Side-chain substitutions in a nanobody against an aldehyde-activating protein

The target is an aldehyde-activating protein from Sphingomonadales: MTQHLEGRCLCGAISYSVAGEPAGQLVCHCRDCQRQTGSACSTIMGVPAAALTINGEPSVFQHEGESGRSVKRFFCGDCGSPLFTEAEASPGVMWVKTGTLDNPDAFTPQVHIWCVSKQSWLETGDVPAAERNP

The starting nanobody, numbered sequentially along the chain rather than by an antibody scheme: QVQLQESGGGLVQPGGSLRLSCAASGGTSSTWMMSWVRQAPGEGREWVSSIVLKDGSTFYADSVKGRFTIARDNVKNTLYLLMDSLKSDDTAVYYCAKYDNIWEFVYVSHWGQGTQVTVSS

Modelled complex:
Amino acid sequence: MTQHLEGRCLCGAISYSVAGEPAGQLVCHCRDCQRQTGSACSTIMGVPAAALTINGEPSVFQHEGESGRSVKRFFCGDCGSPLFTEAEASPGVMWVKTGTLDNPDAFTPQVHIWCVSKQSWLETGDVPAAERNP
Amino acid sequence: QVQLQESGGGLVQPGGSLRLSCAASGGTSSTWMMSWVRQAPGEGREWVSSIVLKDGSTFYADSVKGRFTIARDNVKNTLYLLMDSLKSDDTAVYYCAKYDNIWEFVYVSHWGQGTQVTVSS
């Protein structure tokens, strides 16, 4: 079943659409995700990068992630909203920050990763949890 | 044990064509996507094309759209890249990559050894 999802940054300068079914729906508790989002974790879904249509020009911050490989973090330069992550370890895949979806209830977390740095008050419930990457 | 073996590379003149093959052995039940990724001398890896196994959707980098076609033979478990109208910029080692979706975590689980494509006059 093909899904069509849309989203935007806080100010609306950047919007996007995704055609197709997401490959993964996960919660990442790594410290980089916590710092980059300013939140306890990052909720993301993976899609083929070419299935993502972007309107507007996101800013990019490139760094080495927890694995030591290059990571690009896309955000709105006007309002700061984090939007996408592209990792060298998964070329051709874009990870969408699901808090920017027009319908955020489209996100159903399937796994928690990097729980070695998960904040202790946050409960994972019945969703499987991994210490680092699975 | 999953193994990926590329073949079909070679020397070709500009404007020519090649067909690359990637034979996959072992289980593929966890495979979400397969891709071709290339690396030119002195450069990083560049994603070229992908096919999503579930629905057969295909995707291409802008640099190859209209010239390259990705296809998969499910019976032979073989991934293809049909390359037409080749340019010198296409010179690279071409790798086949298998992306697994295990516990909803997507990653490249296996890379092939690579096959050299050289486009020169």

All structures and binding outcomes here are computed predictions, not measurements.

1. The first candidate carries F105L, in the binder's CDR3. In the starting design, our initial parent sequence, F105 rests against target L26, I113, N133 and P134. The prediction for F105L is affinity-neutral, and the parent stays. Leucine keeps all these contacts except I113, which suggests that a smaller hydrophobic side chain can do most of the ring's work.

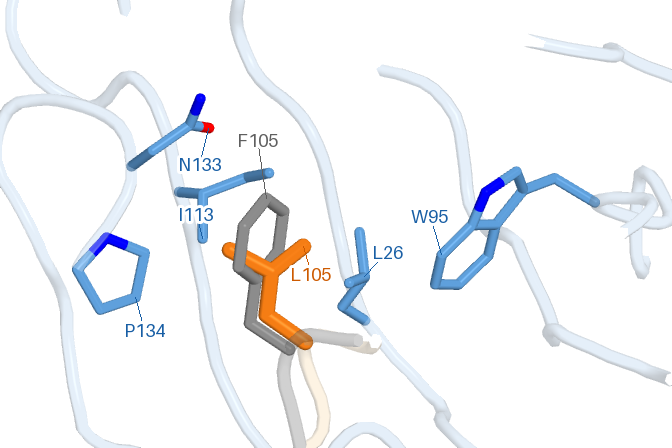
F105L beside target L26, W95, I113, N133 and P134, with the old side chain gray, the new one orange and target residues blue. Dashes in these pictures mark polar contacts in a single prediction; the text counts only contacts that most of the models share.

2. Next comes F59L, in CDR2, where the phenylalanine covers target P48 and the helical residues A50 and A51. With F59L, the binder is predicted to grip the target far worse. No reliable bound arrangement emerges, so we cannot read new contacts. Plausibly, a flat ring covers these small nonpolar side chains in a way that branched leucine cannot.

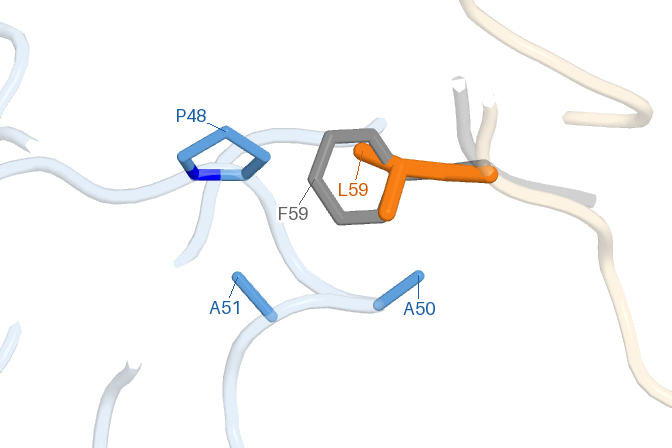
F59L with target P48, A50 and A51.

3. This candidate pairs F59K with E104L. Binder F59 lies on the proline and alanine patch, while E104, in CDR3, meets target G24 and Q110. Versus the parent sequence, the variant is expected to be much the weaker binder. Its placement is uncertain. A charged lysine on a nonpolar patch is a likely cost, though the pair does not separate the two effects.

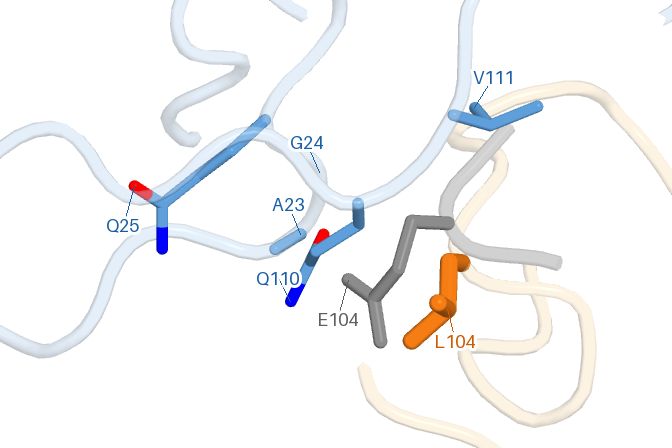
E104L with target A23, G24, Q25, Q110 and V111.

4. F59W enlarges the binder ring that lies over target P48, A50 and A51. So, the F59W variant versus the parent: they are predicted to bind about the same, and we keep phenylalanine. Tryptophan touches the same three residues. The patch seems to accept a larger aromatic face without rewarding the extra area.

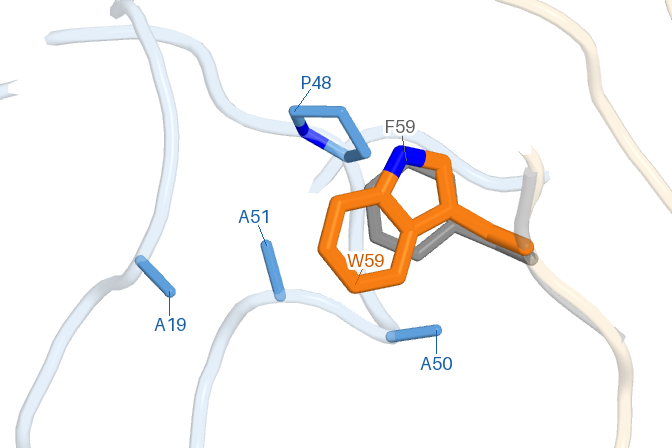
F59W with target A19, P48, A50 and A51.

5. Now take W32E with F59V. Binder W32, in CDR1, contacts target A23, P48 and V93, sharing P48 with binder F59. The pair is computed to be strongly affinity-reducing. There is no dependable model of the complex. Removing two rings from neighboring nonpolar surfaces, and adding a charge, probably explains the loss, but we cannot apportion it.

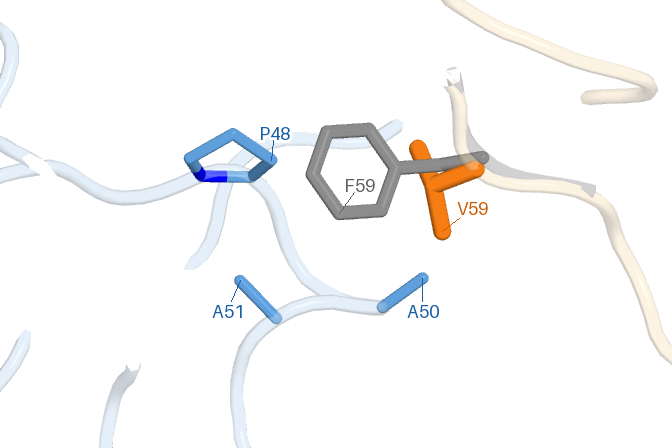
F59V, with the variant laid onto the parent's pose, near target P48, A50 and A51.

6. Y99I and E104S both alter CDR3. Binder Y99 sits against target S90, P91 and V93 and hydrogen-bonds to the P91 backbone; E104 touches target G24 and Q110. With these substitutions, the modelled binder grips worse, and its position is unresolved. Isoleucine has neither tyrosine's ring nor its hydroxyl, which may matter, although the serine could also contribute.

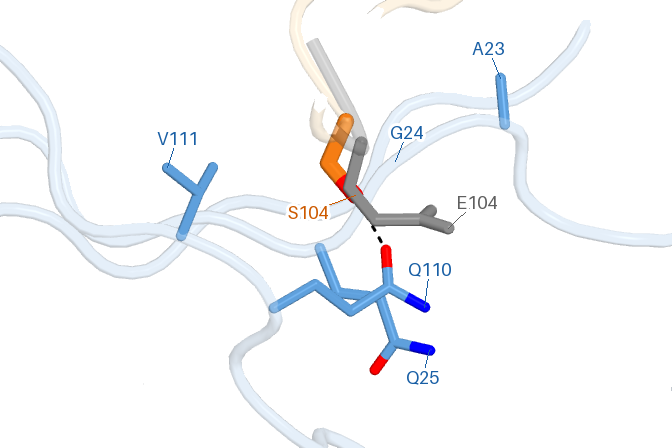
E104S with target A23, G24, Q25, Q110 and V111.

7. Y99N changes only the tyrosine that meets target S90, P91 and V93. Versus the parent, the Y99N variant is predicted to be the weaker binder. It cannot be placed with confidence. Asparagine can form hydrogen bonds, but it is probably too short to reproduce tyrosine's combination of packing and reach to the target backbone.

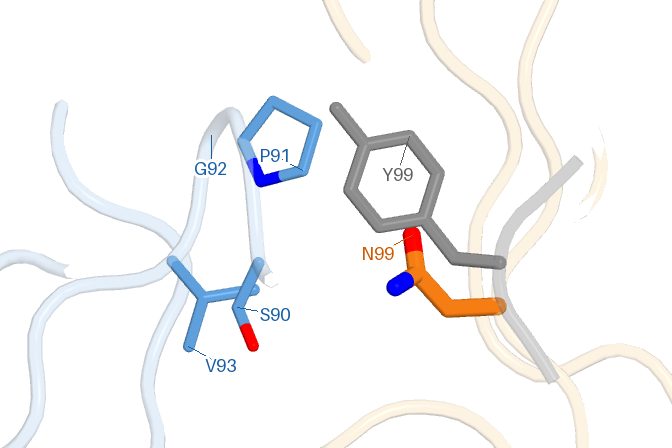
Y99N with target S90, P91, G92 and V93.

8. F59R puts arginine in place of the ring on target P48, A50 and A51. So, F59R versus the parent: the variant binds far more weakly in the prediction, with no trustworthy bound geometry. These target side chains offer no partner for a positive charge. Together with the leucine and tryptophan results, this points to a need for a nonpolar aromatic face.

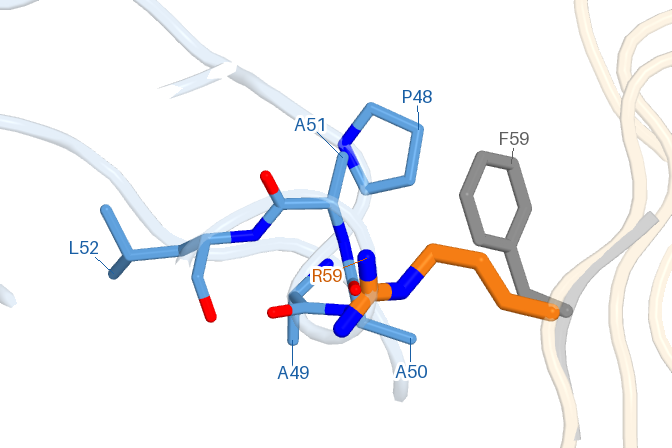
F59R, with the variant laid onto the parent's pose, near target P48, A49, A50, A51 and L52.

9. E104Q removes the charge from the binder side chain touching target G24 and Q110, while preserving its shape. The substitution is modelled as affinity-neutral and is not carried forward. Glutamine keeps both contacts, so the negative charge appears to contribute little here.

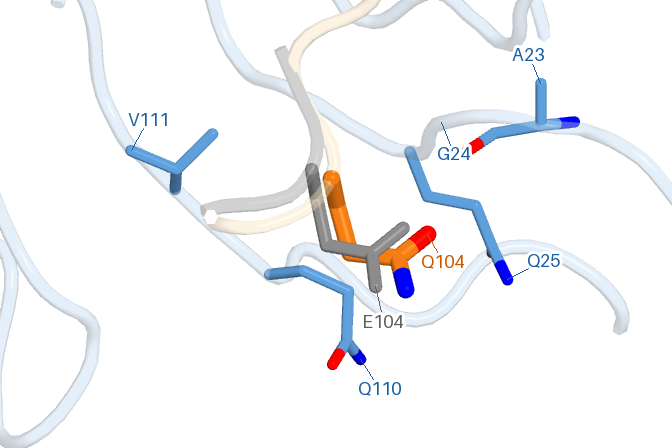
E104Q with target A23, G24, Q25, Q110 and V111.

10. Here M33D accompanies F59Y. Binder M33, in CDR1, only grazes target P48, G92 and V93, while F59 covers its usual patch. With both substitutions, the binder is expected to grip far worse. No clear docking arrangement results. Aspartate may be costly beside nonpolar residues, or the tyrosine hydroxyl may fit poorly, so we cannot assume that every aromatic residue works at position 59.

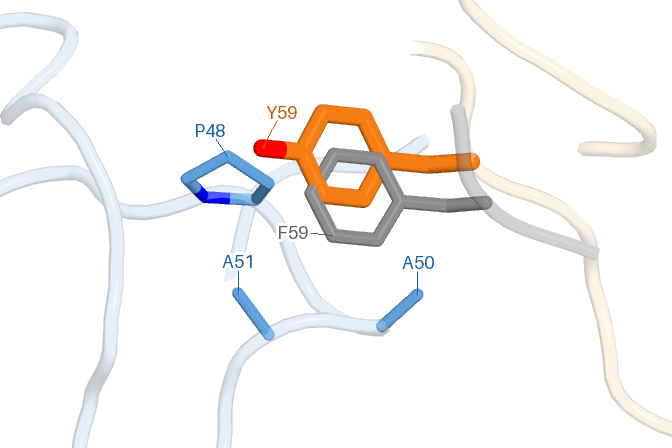
F59Y with target P48, A50 and A51.

11. F105Y adds a hydroxyl to the ring contacting target L26, I113, N133 and P134. Versus the parent, this is predicted to be an equally good binder, so F105 remains. Tyrosine preserves the packing and adds a hydrogen bond to target N133. Such a bond may only repay the cost of taking its partners away from water.

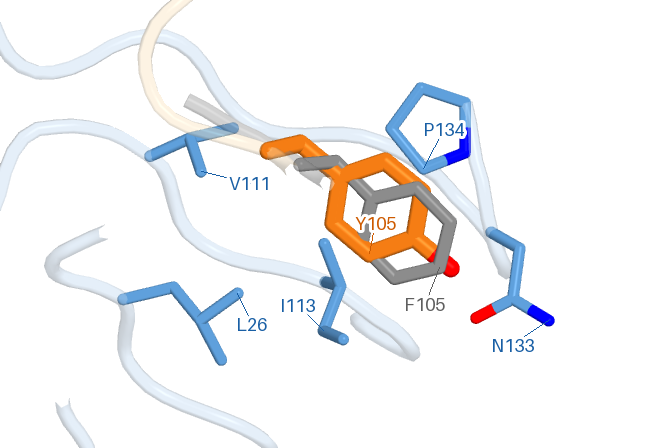
F105Y with target L26, V111, I113, N133 and P134.

12. Y107E replaces a CDR3 tyrosine that has no consistent contact with the target. So, Y107E versus the parent: the variant is predicted to bind tighter, and it becomes the parent sequence. E107 rests against target A89, and the backbone of binder V106 gains a hydrogen bond to target S90. Shedding a bulky ring may let CDR3 settle against this target loop; the contacts show no specific role for the charge.

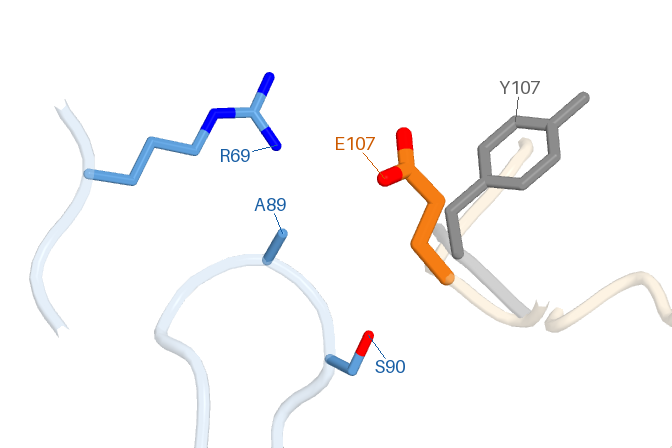
Y107E with target R69, A89 and S90.

13. On the new parent, E104L alone replaces the glutamate beside target G24 and Q110. Its computed effect is affinity-neutral, and the parent is unchanged. Leucine contacts target V111 instead, while binder W32 gains a hydrogen bond to the backbone of target E21. The gains and losses seem to balance. This also makes F59K the likelier cause of the loss in candidate 3, although the parents differ.

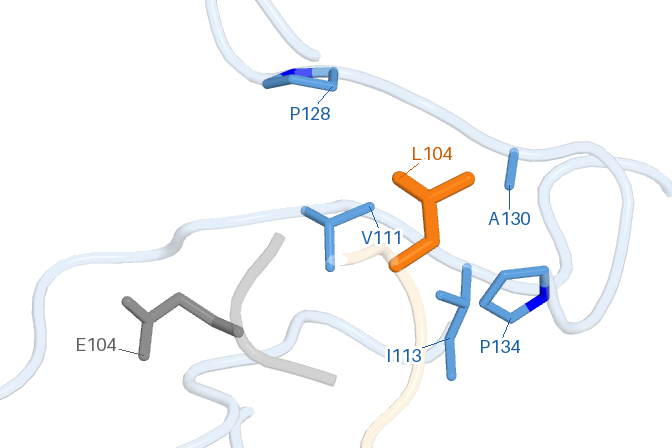
E104L, with the old binder laid onto the new pose, near target V111, I113, P128, A130 and P134.

14. Consider D55I with Y99F. Binder D55, in CDR2, merely brushes target T2; Y99 contacts target S90, P91 and V93 and bonds to the P91 backbone. With this pair, the predicted grip is far worse, and the binding geometry is uncertain. Phenylalanine lacks the hydroxyl needed for that bond, which is a reasonable explanation, but an effect of D55I cannot be excluded.

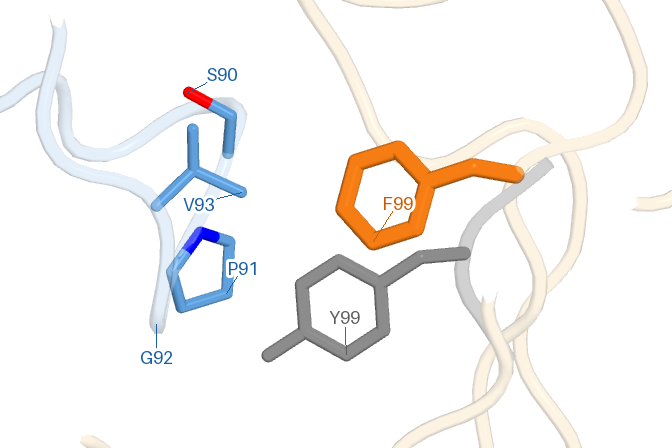
Y99F with target S90, P91, G92 and V93.

15. V108I lengthens a CDR3 side chain in light contact with target A89 and P91. Versus the parent, the variant is expected to bind equally well, and it is not retained. The binder shifts: I108 forms a backbone-to-backbone hydrogen bond with target A89, and I102 meets target G24. Binder R45 bonds to the backbone of target E88 but approaches the like-charged target R69. Meanwhile, W32 loses its packing against target V93, and Y99 against target S90 and P91. The rearrangement apparently gives up as much as it gains.

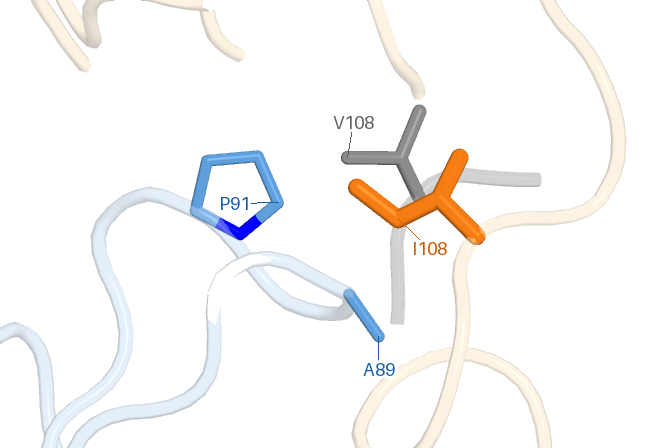
V108I with target A89 and P91.

16. W103R and E107N come together in CDR3, where W103 skims target V111 and E107 rests on target A89. So, this pair versus the parent: the variant is computed to bind tighter, and both substitutions carry forward. R103 still only skims V111, and N107 lightly touches target A89 and S90. Binder F105 gains packing against target L26 relative to the parent, while E104 loses target G24 and V106 loses its bond to target S90. These contacts do not explain the gain, and neither substitution can take sole credit.

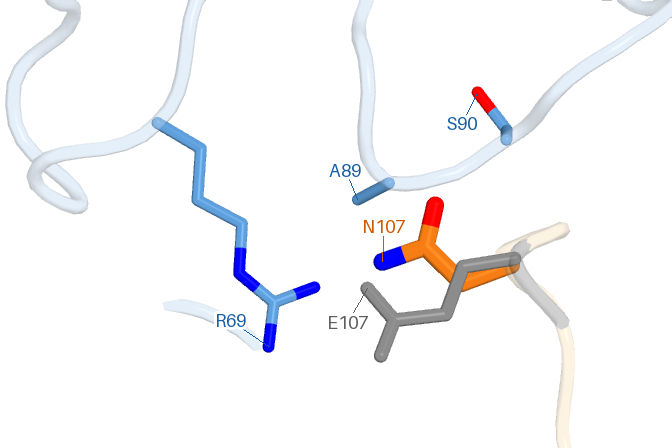
E107N with target R69, A89 and S90.

17. This candidate combines F59L with V106Y. Binder F59 covers target P48, A50 and A51, and V106, in CDR3, fits against target A23, G24 and W95. The prediction is strongly affinity-reducing, with no reliable placement of the binder. F59L was already very costly alone and could account for this. Tyrosine might also crowd the valine's site, but that effect is not isolated.

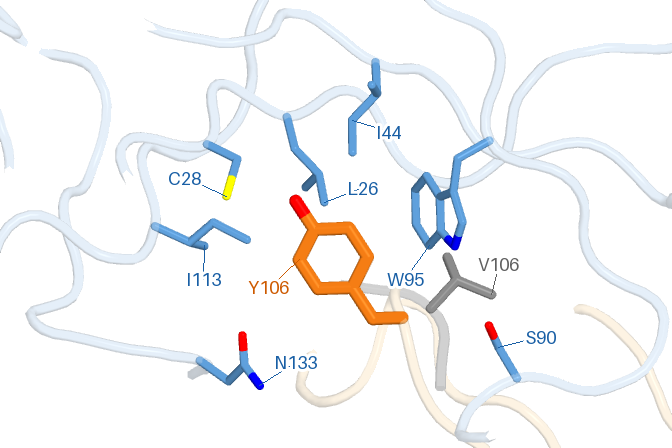
V106Y, with the variant laid onto the parent's pose, near target L26, C28, I44, S90, W95, I113 and N133.

18. E104G removes the binder side chain that, in the current parent, lies against target Q110. With E104G, the binder is predicted to grip far better, and the substitution is kept. Glycine makes only glancing contact with target G24, Q25, L26, Q110 and V111. Binder V108 gains packing against target S90, while F105 loses target L26. Since glutamine and leucine were neutral on earlier parents, the benefit probably comes from glycine's small size or backbone freedom rather than from losing the charge.

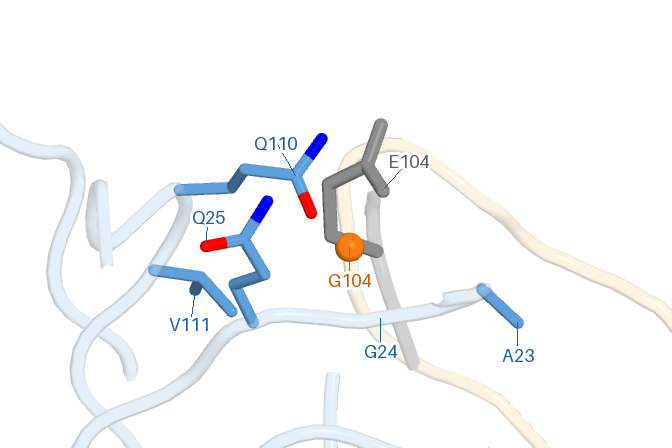
E104G with target A23, G24, Q25, Q110 and V111.

Candidate 18 is the best design overall. It differs from the start by W103R, E104G and Y107N, is predicted to bind far better, and has a confidently modelled interface.

Its sequence is: QVQLQESGGGLVQPGGSLRLSCAASGGTSSTWMMSWVRQAPGEGREWVSSIVLKDGSTFYADSVKGRFTIARDNVKNTLYLLMDSLKSDDTAVYYCAKYDNIRGFVNVSHWGQGTQVTVSS

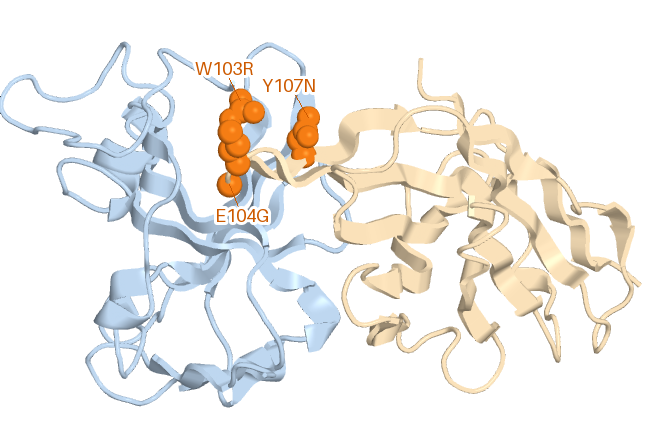
The final complex, with the target pale blue, the binder pale orange and the side chains that differ from the start as orange spheres.

What does this target want from a binder? The predictions favor aromatic side chains over its small nonpolar residues. Binder position 59 suits phenylalanine or tryptophan against target P48, A50 and A51. Position 99 suits tyrosine, which lies against target S90, P91 and V93 and bonds to the P91 backbone. Binder W32 covers target A23, V47, P48 and V93, M33 meets target P48, and V106 fits against target A23 and W95. These three were changed only in pairs, so their individual requirements are less certain.

Around this core, binder framework residues V37, W47 and W111 contact target P91, and binder K54 forms a salt bridge with target E21; none was varied. Binder position 105, beside target N133 and P134, accepts phenylalanine, leucine or tyrosine. Elsewhere in CDR3, the predictions favor glycine at 104 and a polar residue smaller than tyrosine at 107, either glutamate or asparagine paired with R103.

The predictions argue against aliphatic or charged residues at binder position 59, against replacing Y99 and, more tentatively, against acidic residues at 32 and 33. They also caution against judging by added contacts: an extra hydrogen bond can leave predicted affinity unchanged, while removing a side chain can improve it greatly.